# Reshaping a nanobody against a SnoaL-like domain-containing protein

The target was a SnoaL-like domain-containing protein from Alphaproteobacteria.

Target sequence: MTMKIAQAVFALILMGTGTALADTKVLDRHGVTIKAGDLEGVMADYAPDAVVVTPPGAMSPTGVFAGKDVRKLFAILTNKENNPAVRTMETRYVKVNADTTIMHWVQHKGTPKQVSGHDVFVIRGGKILFQTVSIDPPKK

Starting nanobody, numbered sequentially rather than by an antibody scheme: EVQLVESGGGLVQAGGSLRLSCVASGIIIFLHIMAWYRQPPGNERDWVATIQFFFTRYADSVKGRFTVSRDNAKNTLYLQMNSLEPEDTATYYCWDEDRDIWGQGTLVTVSS

A model of the two together, with the target as the first chain:
Amino acid sequence: MTMKIAQAVFALILMGTGTALADTKVLDRHGVTIKAGDLEGVMADYAPDAVVVTPPGAMSPTGVFAGKDVRKLFAILTNKENNPAVRTMETRYVKVNADTTIMHWVQHKGTPKQVSGHDVFVIRGGKILFQTVSIDPPKK
Amino acid sequence: EVQLVESGGGLVQAGGSLRLSCVASGIIIFLHIMAWYRQPPGNERDWVATIQFFFTRYADSVKGRFTVSRDNAKNTLYLQMNSLEPEDTATYYCWDEDRDIWGQGTLVTVSS
């Protein structure tokens, strides 16, 4: 039952968009390049006019990174000293339309330090145009 | 190289307040689980407070009196300590839980 339901949902999401496998490869490569500290590899997946929105006050006052600020953000995030929890991250993807994919993530799964969130990605032509980062409140 | 440098300790009378600072270099503190610990004279280090992203947790003994916070622009962790009691006397340490790196500590002495 569980495996059949998971396969049906996964297949429907991927097959319904026509580009689901390509979008998944972009997001998988994004994870690989961040873990490798490969800033140029990360930036290659972003459109020149991409925008990334993070929680305000976290990494910048507004949380908005556009233009050359996108590279500044990923220079921080690809530095291994700055992003140690990424090695614990588990992700799953939900394709919601032709261009839009939600990446649900969890860090430190199964421990008292567990934290989760989701990113929304808009991807066209194999390039990320827009991304949001949301961090879930901890469960009580 | 990751470094944590605490400051703000000193001698204070019971009922008083102090704010401790921990300046971090080599990391971005928002992305790390950061904590305050204290070591009373002749005792083990005791947990005081933890901050992870925007979420904070406190030991019961300090709840309502102590506040952990960050200034992300200054890459600095704070511990605001109010209504200090003689049993709060300890060396206070900043800890990066993700890297298991400690600062050198700052001594707080609370006199009666």

All structures and binding outcomes here were predicted by computer, and none was measured.

## 1. Q52S and R99S

In the nanobody's CDR2 loop, Q52 hydrogen-bonded to the backbone of target K113, while R99 in CDR3 formed a salt bridge with target E81. Changing both to serine was expected to reduce affinity sharply.

No reliable complex emerged. Serine may have been too short to reach either partner, but the two effects could not be separated.

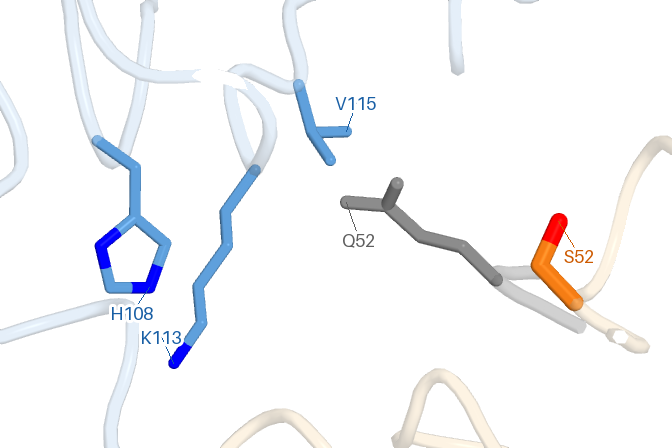
Q52S beside target H108, K113 and V115, with the old side chain in gray, the new one in orange and target residues in blue. Dashes in these pictures mark polar contacts in a single prediction; only those that persist from model to model count as bonds in the text.

## 2. F53Y

F53 in CDR2 rested against the hydrophobic target residues V115 and I135. With tyrosine there, the candidate was predicted to bind better and became the parent sequence.

Y53 kept both contacts and added a hydrogen bond to target Q107, although the backbone hydrogen bond between binder I28 and target N82 dropped out of this model. The hydroxyl probably satisfied a polar neighbor while the ring went on covering the greasy patch.

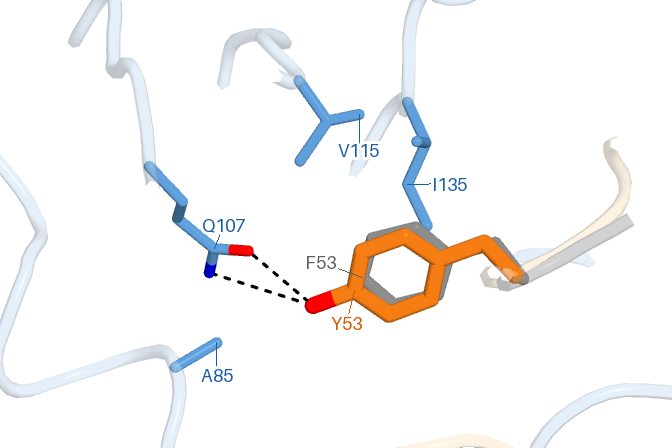
F53Y among target A85, Q107, V115 and I135.

## 3. I28V, F55S and E97D

I28 in CDR1 touched target M59 and N82, F55 in CDR2 lay along target I135 through P138, and E97 in CDR3 paired with target K113. Together, the substitutions were expected to enhance affinity, and all three were carried forward.

V28 met target M59, I76 and N82, with a backbone hydrogen bond to the last, and D97 preserved the salt bridge. S55 touched only target P138, while binder F54 gained contact with target I135. Smaller side chains may have let the loops settle more comfortably, though no single substitution could be credited.

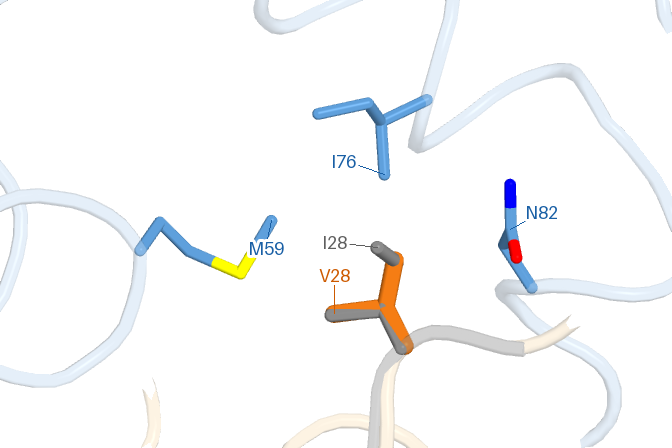
I28V with target M59, I76 and N82.

## 4. Y53K

Binder Y53 hydrogen-bonded to target Q107 and leaned on Q107, V115 and I135. The lysine candidate was predicted to bind much worse.

Of those partners, K53 retained only I135. A flexible, charged chain was probably a poor replacement for a ring that served both the hydrophobic patch and its polar edge.

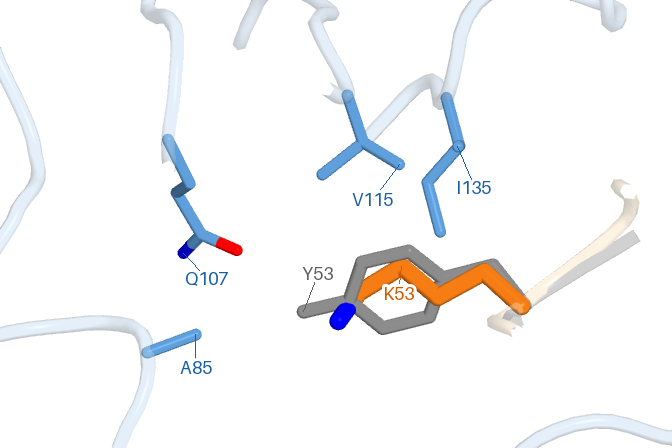
Y53K near target A85, Q107, V115 and I135.

## 5. I27L and F30K

In CDR1, I27 only grazed target E81 and N82, whereas F30 sat against target A58 and I135. This pair of substitutions was expected to reduce affinity greatly.

The nanobody could not be placed with confidence. Putting a charge in F30's nonpolar surroundings was a plausible cause, but I27L may have contributed.

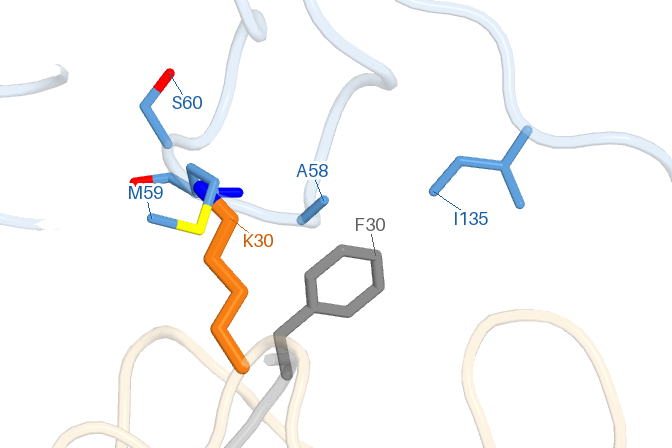
F30K overlaid on the parent pose, with target A58, M59, S60 and I135.

## 6. V28N, Y53G and D97E

Binder V28 contacted target M59, I76 and N82, Y53 covered target Q107, V115 and I135, and D97 paired with target K113. With all three replaced, the prediction was for far worse binding.

The pose shifted. N28 hydrogen-bonded to the backbone of target M59, G53 merely brushed target I76, and E97 found no stable partner. Binder F30 also left target A58 and I135 for I76. Since glutamate at 97 had formed the salt bridge earlier, losing the ring at 53 or the hydrophobe at 28 seemed the likelier trigger.

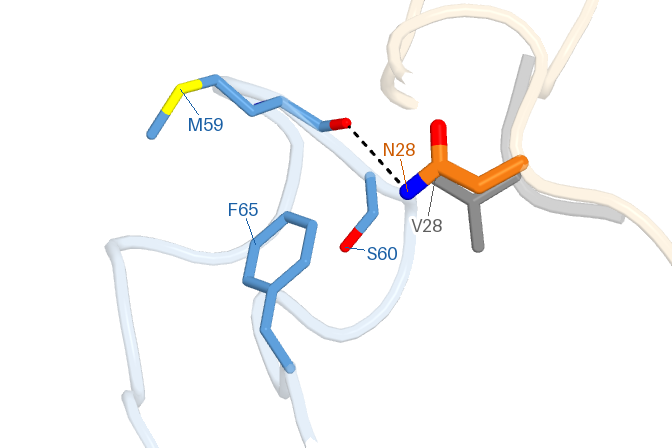
V28N with target M59, S60 and F65, the parent binder overlaid on the candidate's pose.

## 7. F54K and S55P

In CDR2, F54 touched target P55 and I135, and S55 touched target P138. The candidate carrying lysine and proline was predicted to bind much worse.

Its binding geometry was uncertain. Lysine may have suited the nonpolar surface poorly, and proline may have strained the loop's backbone.

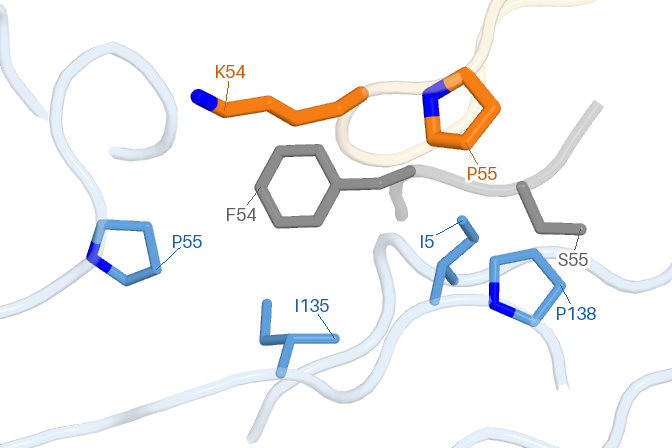
F54K and S55P with target I5, P55, I135 and P138.

## 8. F30Y

Binder F30 nestled against target A58 and I135. Adding a hydroxyl to its ring was expected to reduce affinity.

Y30 kept target A58 but exchanged I135 for M59. Unlike the tyrosine at 53, it gained no hydrogen bond, so its hydroxyl may have displaced the ring without offering anything in return.

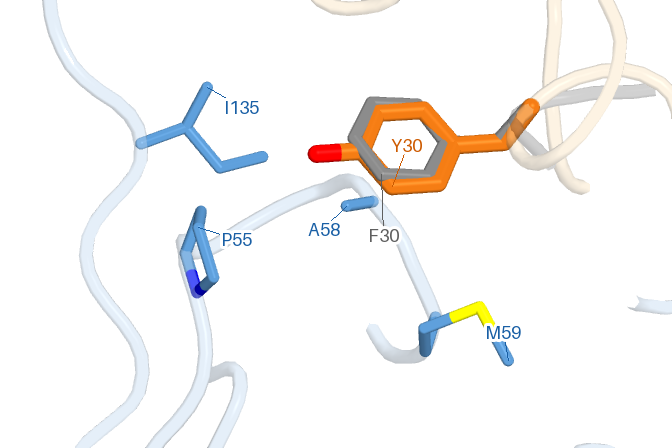
F30Y among target P55, A58, M59 and I135.

## 9. Q52R

Binder Q52 hydrogen-bonded to the backbone of target K113 and also touched V115. With arginine in its place, the nanobody was predicted to bind worse.

R52 still touched target V115 but hydrogen-bonded to Q107 instead. Glutamine's length probably suited the backbone bond, and a positive charge near target K113 may have been unwelcome.

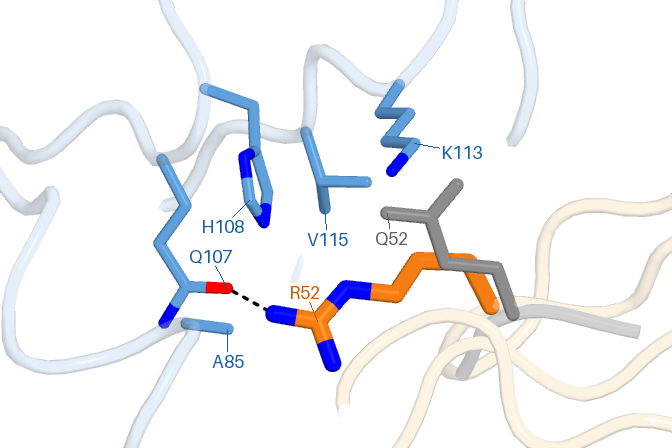
Q52R beside target Q107, H108, K113 and V115.

## 10. I33Q

I33 in CDR1 lay against target K113. Glutamine here was expected to reduce affinity substantially.

Q33 touched the same residue, so the contacts did not explain the drop. One possibility was that isoleucine better matched the hydrocarbon stem of the lysine.

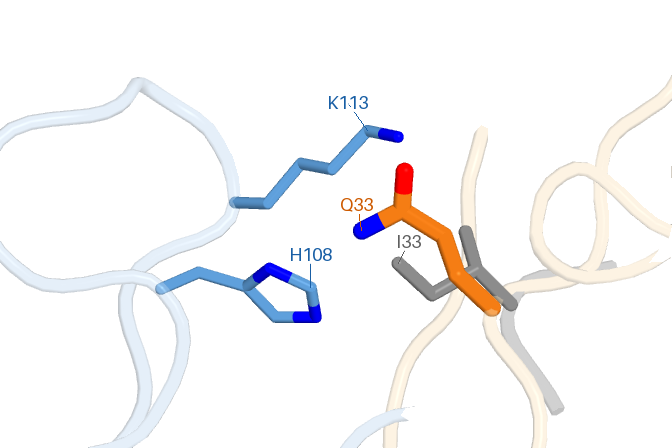
I33Q next to target H108 and K113.

## 11. F30Q and L31P

Binder F30 contacted target A58 and I135, and its CDR1 neighbor L31 contacted target M59, L77 and N82. Replacing both gave a candidate predicted to bind far worse.

There was no trustworthy pose to inspect. The pair plausibly stripped hydrophobic surface from CDR1 while the proline altered its shape.

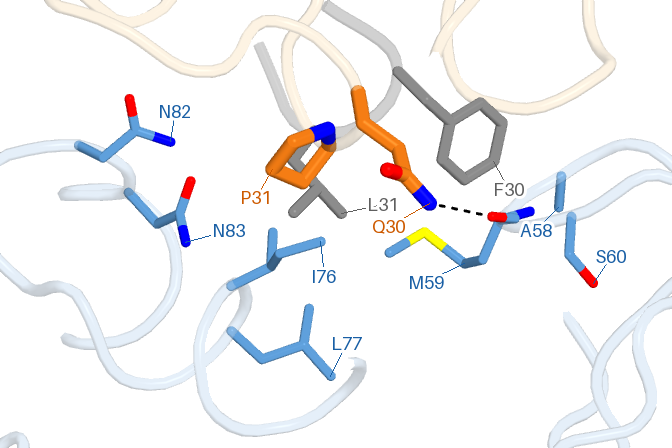
F30Q and L31P with target residues including A58, M59, L77 and N82.

## 12. F54Y, D98R and R99E

Binder F54 rested on target P55 and I135. In CDR3, D98 touched target P84 and R99 formed its salt bridge with target E81. The three substitutions were expected to reduce affinity by a wide margin.

The modelling settled on no dependable arrangement. E99 might have repelled target E81, but the other charge reversal or the new hydroxyl could also have mattered.

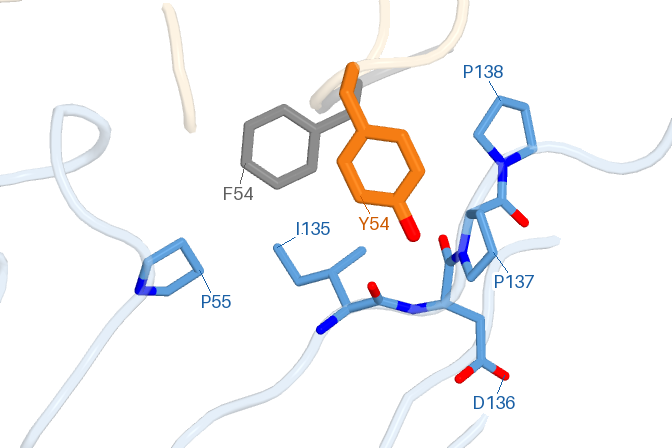
F54Y overlaid on the parent pose, with target P55 and I135 through P138.

## 13. I27G

Binder I27 made only glancing contact with target E81 and N82. The glycine candidate was predicted to bind much worse.

G27 still skimmed target N82, but changes spread beyond it. Binder V28 and L31 both lost target M59, and binder R99 traded its salt bridge with target E81 for a hydrogen bond to that residue's backbone. I27 probably helped hold CDR1 in shape, a job that flexible glycine would do poorly.

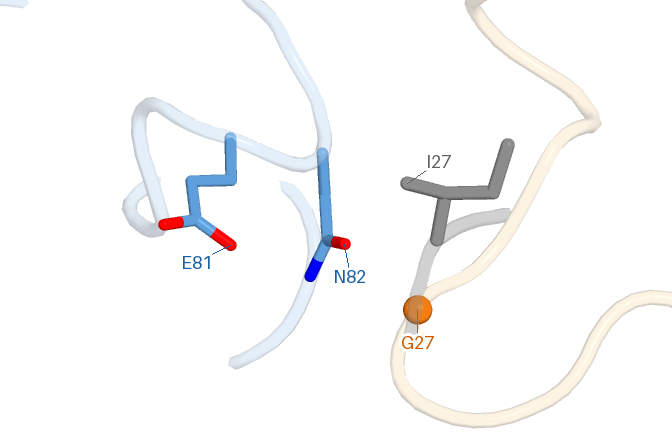
I27G near target E81 and N82.

## 14. F30V and F54R

Both binder phenylalanines touched target I135, with F30 also reaching target A58 and F54 reaching target P55. Exchanging them for valine and arginine was expected to reduce affinity severely.

The nanobody changed position. V30 held only target A58, R54 just brushed target P56, and binder Y53 no longer pressed against target Q107. The two rings may have jointly anchored the loops around I135 on the target.

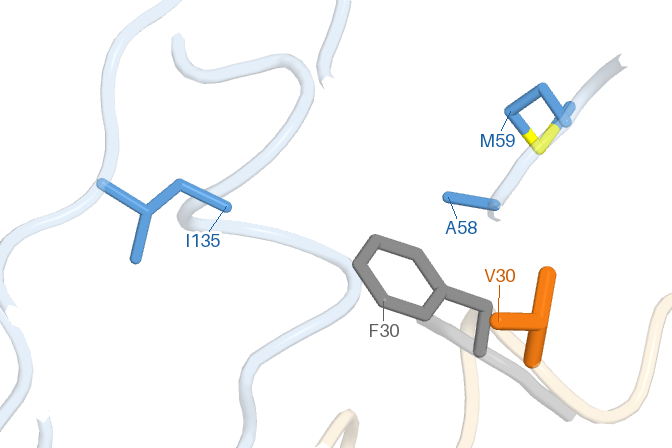
F30V with target A58, M59 and I135.

## 15. I33M

Binder I33, resting on target K113, was changed to methionine. This candidate was predicted to bind worse.

M33 kept the contact, again leaving no visible explanation. The penalty was milder than with glutamine, suggesting that both hydrophobicity and isoleucine's compact, branched shape mattered.

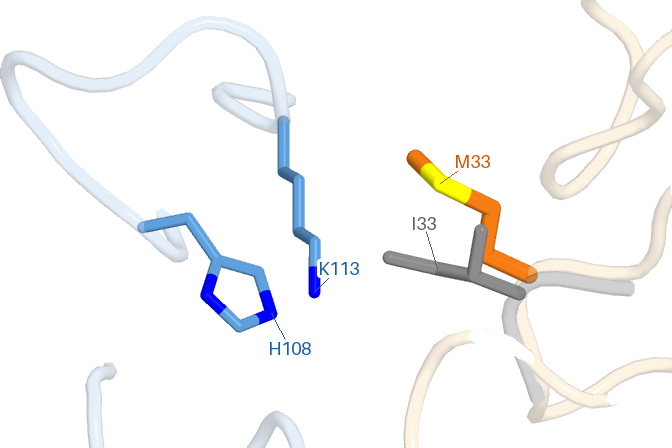
I33M beside target H108 and K113.

## 16. L31I and R99L

Binder L31 touched target M59, L77 and N82, while R99 was salt-bridged to target E81. The two substitutions were expected to enhance affinity, and the candidate became the parent sequence.

I31 kept target M59 and N82 but not L77, and binder V28 lost target M59. L99 lay against target E81, as did V2 from the nanobody framework. Nonpolar packing may have made up for the salt bridge, since exposed charge pairs often contribute little, but neither substitution was tested alone.

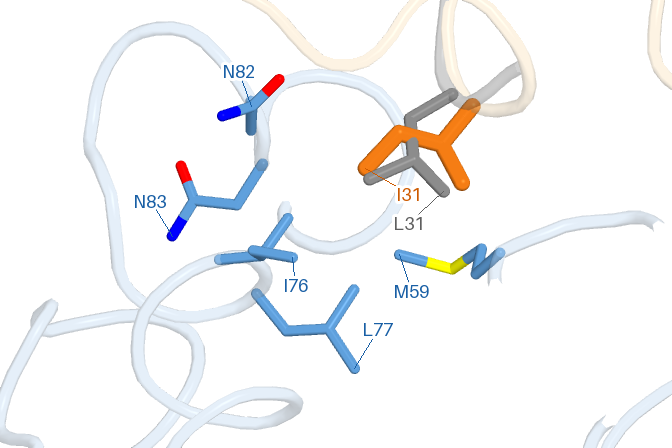
L31I among target M59, I76, L77, N82 and N83.

## 17. I33Q and D98I

Binder I33 contacted target K113, and D98 contacted target P84. Compared with the new parent sequence, this candidate was predicted to bind far worse.

Its placement on the target remained unresolved. I33Q had been costly alone and might have accounted for the result, leaving the effect of D98I unknown.

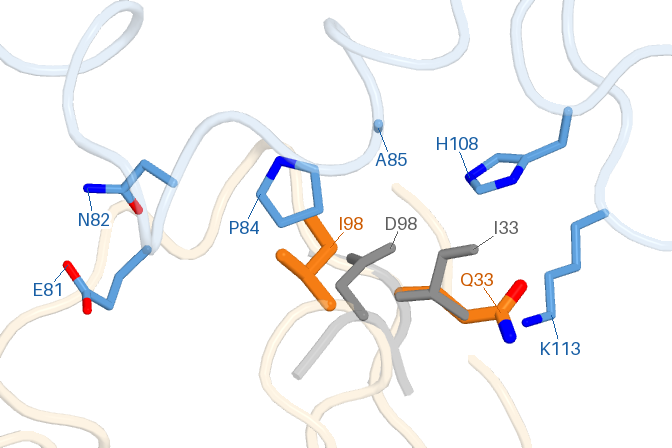
I33Q and D98I overlaid on the parent pose, with target residues including E81, P84, H108 and K113.

## 18. I27Y, V28N and H32W

In CDR1, I27 grazed target E81 and N82, and V28 touched target I76 and N82, with a backbone hydrogen bond to the latter. Binder H32 hydrogen-bonded to target N82 and the E81 backbone. Changing all three was expected to reduce affinity greatly.

No convincing complex was obtained. Two bulky rings and a polar residue at 28 may have disrupted the loop's fit, although their individual roles were unclear.

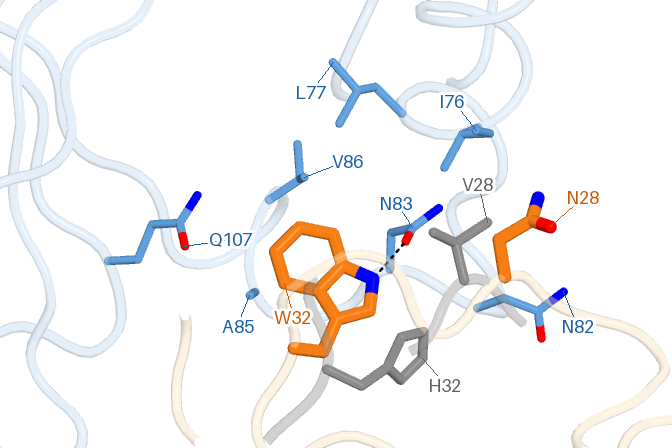
V28N and H32W with target residues including I76, L77, N82 and A85.

## What this target wants from a binder

The best design was candidate 16, carrying I28V, L31I, F53Y, F55S, E97D and R99L. It was predicted to bind far better than the starting nanobody, with a confidently modelled interface.

Final sequence: EVQLVESGGGLVQAGGSLRLSCVASGIVIFIHIMAWYRQPPGNERDWVATIQYFSTRYADSVKGRFTVSRDNAKNTLYLQMNSLEPEDTATYYCWDDDLDIWGQGTLVTVSS

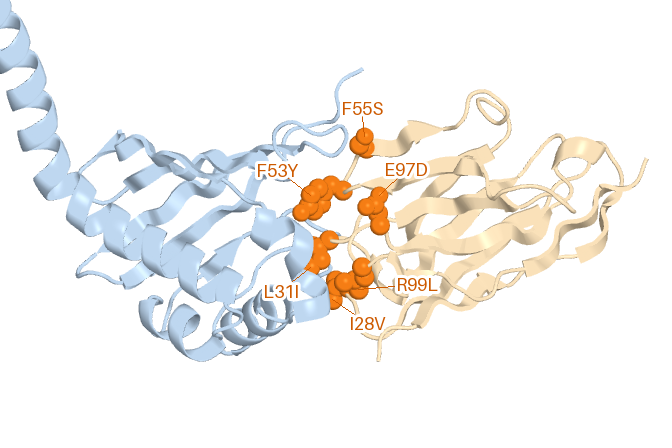
The final complex, with the target in pale blue, the binder in pale orange and side chains that differ from the start as orange spheres.

The predictions favored aromatic residues at binder positions 30, 53 and 54, clustered around target I135. Tyrosine suited 53, where it could hydrogen-bond to target Q107, whereas phenylalanine was preferred at 30. The case for phenylalanine at 54 rested only on combined substitutions.

In CDR1, they favored branched hydrophobes: V28 and I31 near target N82, I33 against target K113, and I27 as a likely support for the loop. The retained polar contacts ran from binder H32 to target E81 and N82, from Q52 and D97 to target K113, and from framework N72 to the backbone of target G57 and A58. Binder D98 stayed against target P84. Serine at 55 and leucine at 99 were accommodated within favorable combinations, so neither the original ring nor the original salt bridge appeared essential.

The predictions argued against putting charges in the aromatic cluster, glycine at 27, arginine at 52, and glutamine or methionine at 33. Candidates with loop prolines or reversed CDR3 charges also fared poorly, though those changes were never isolated.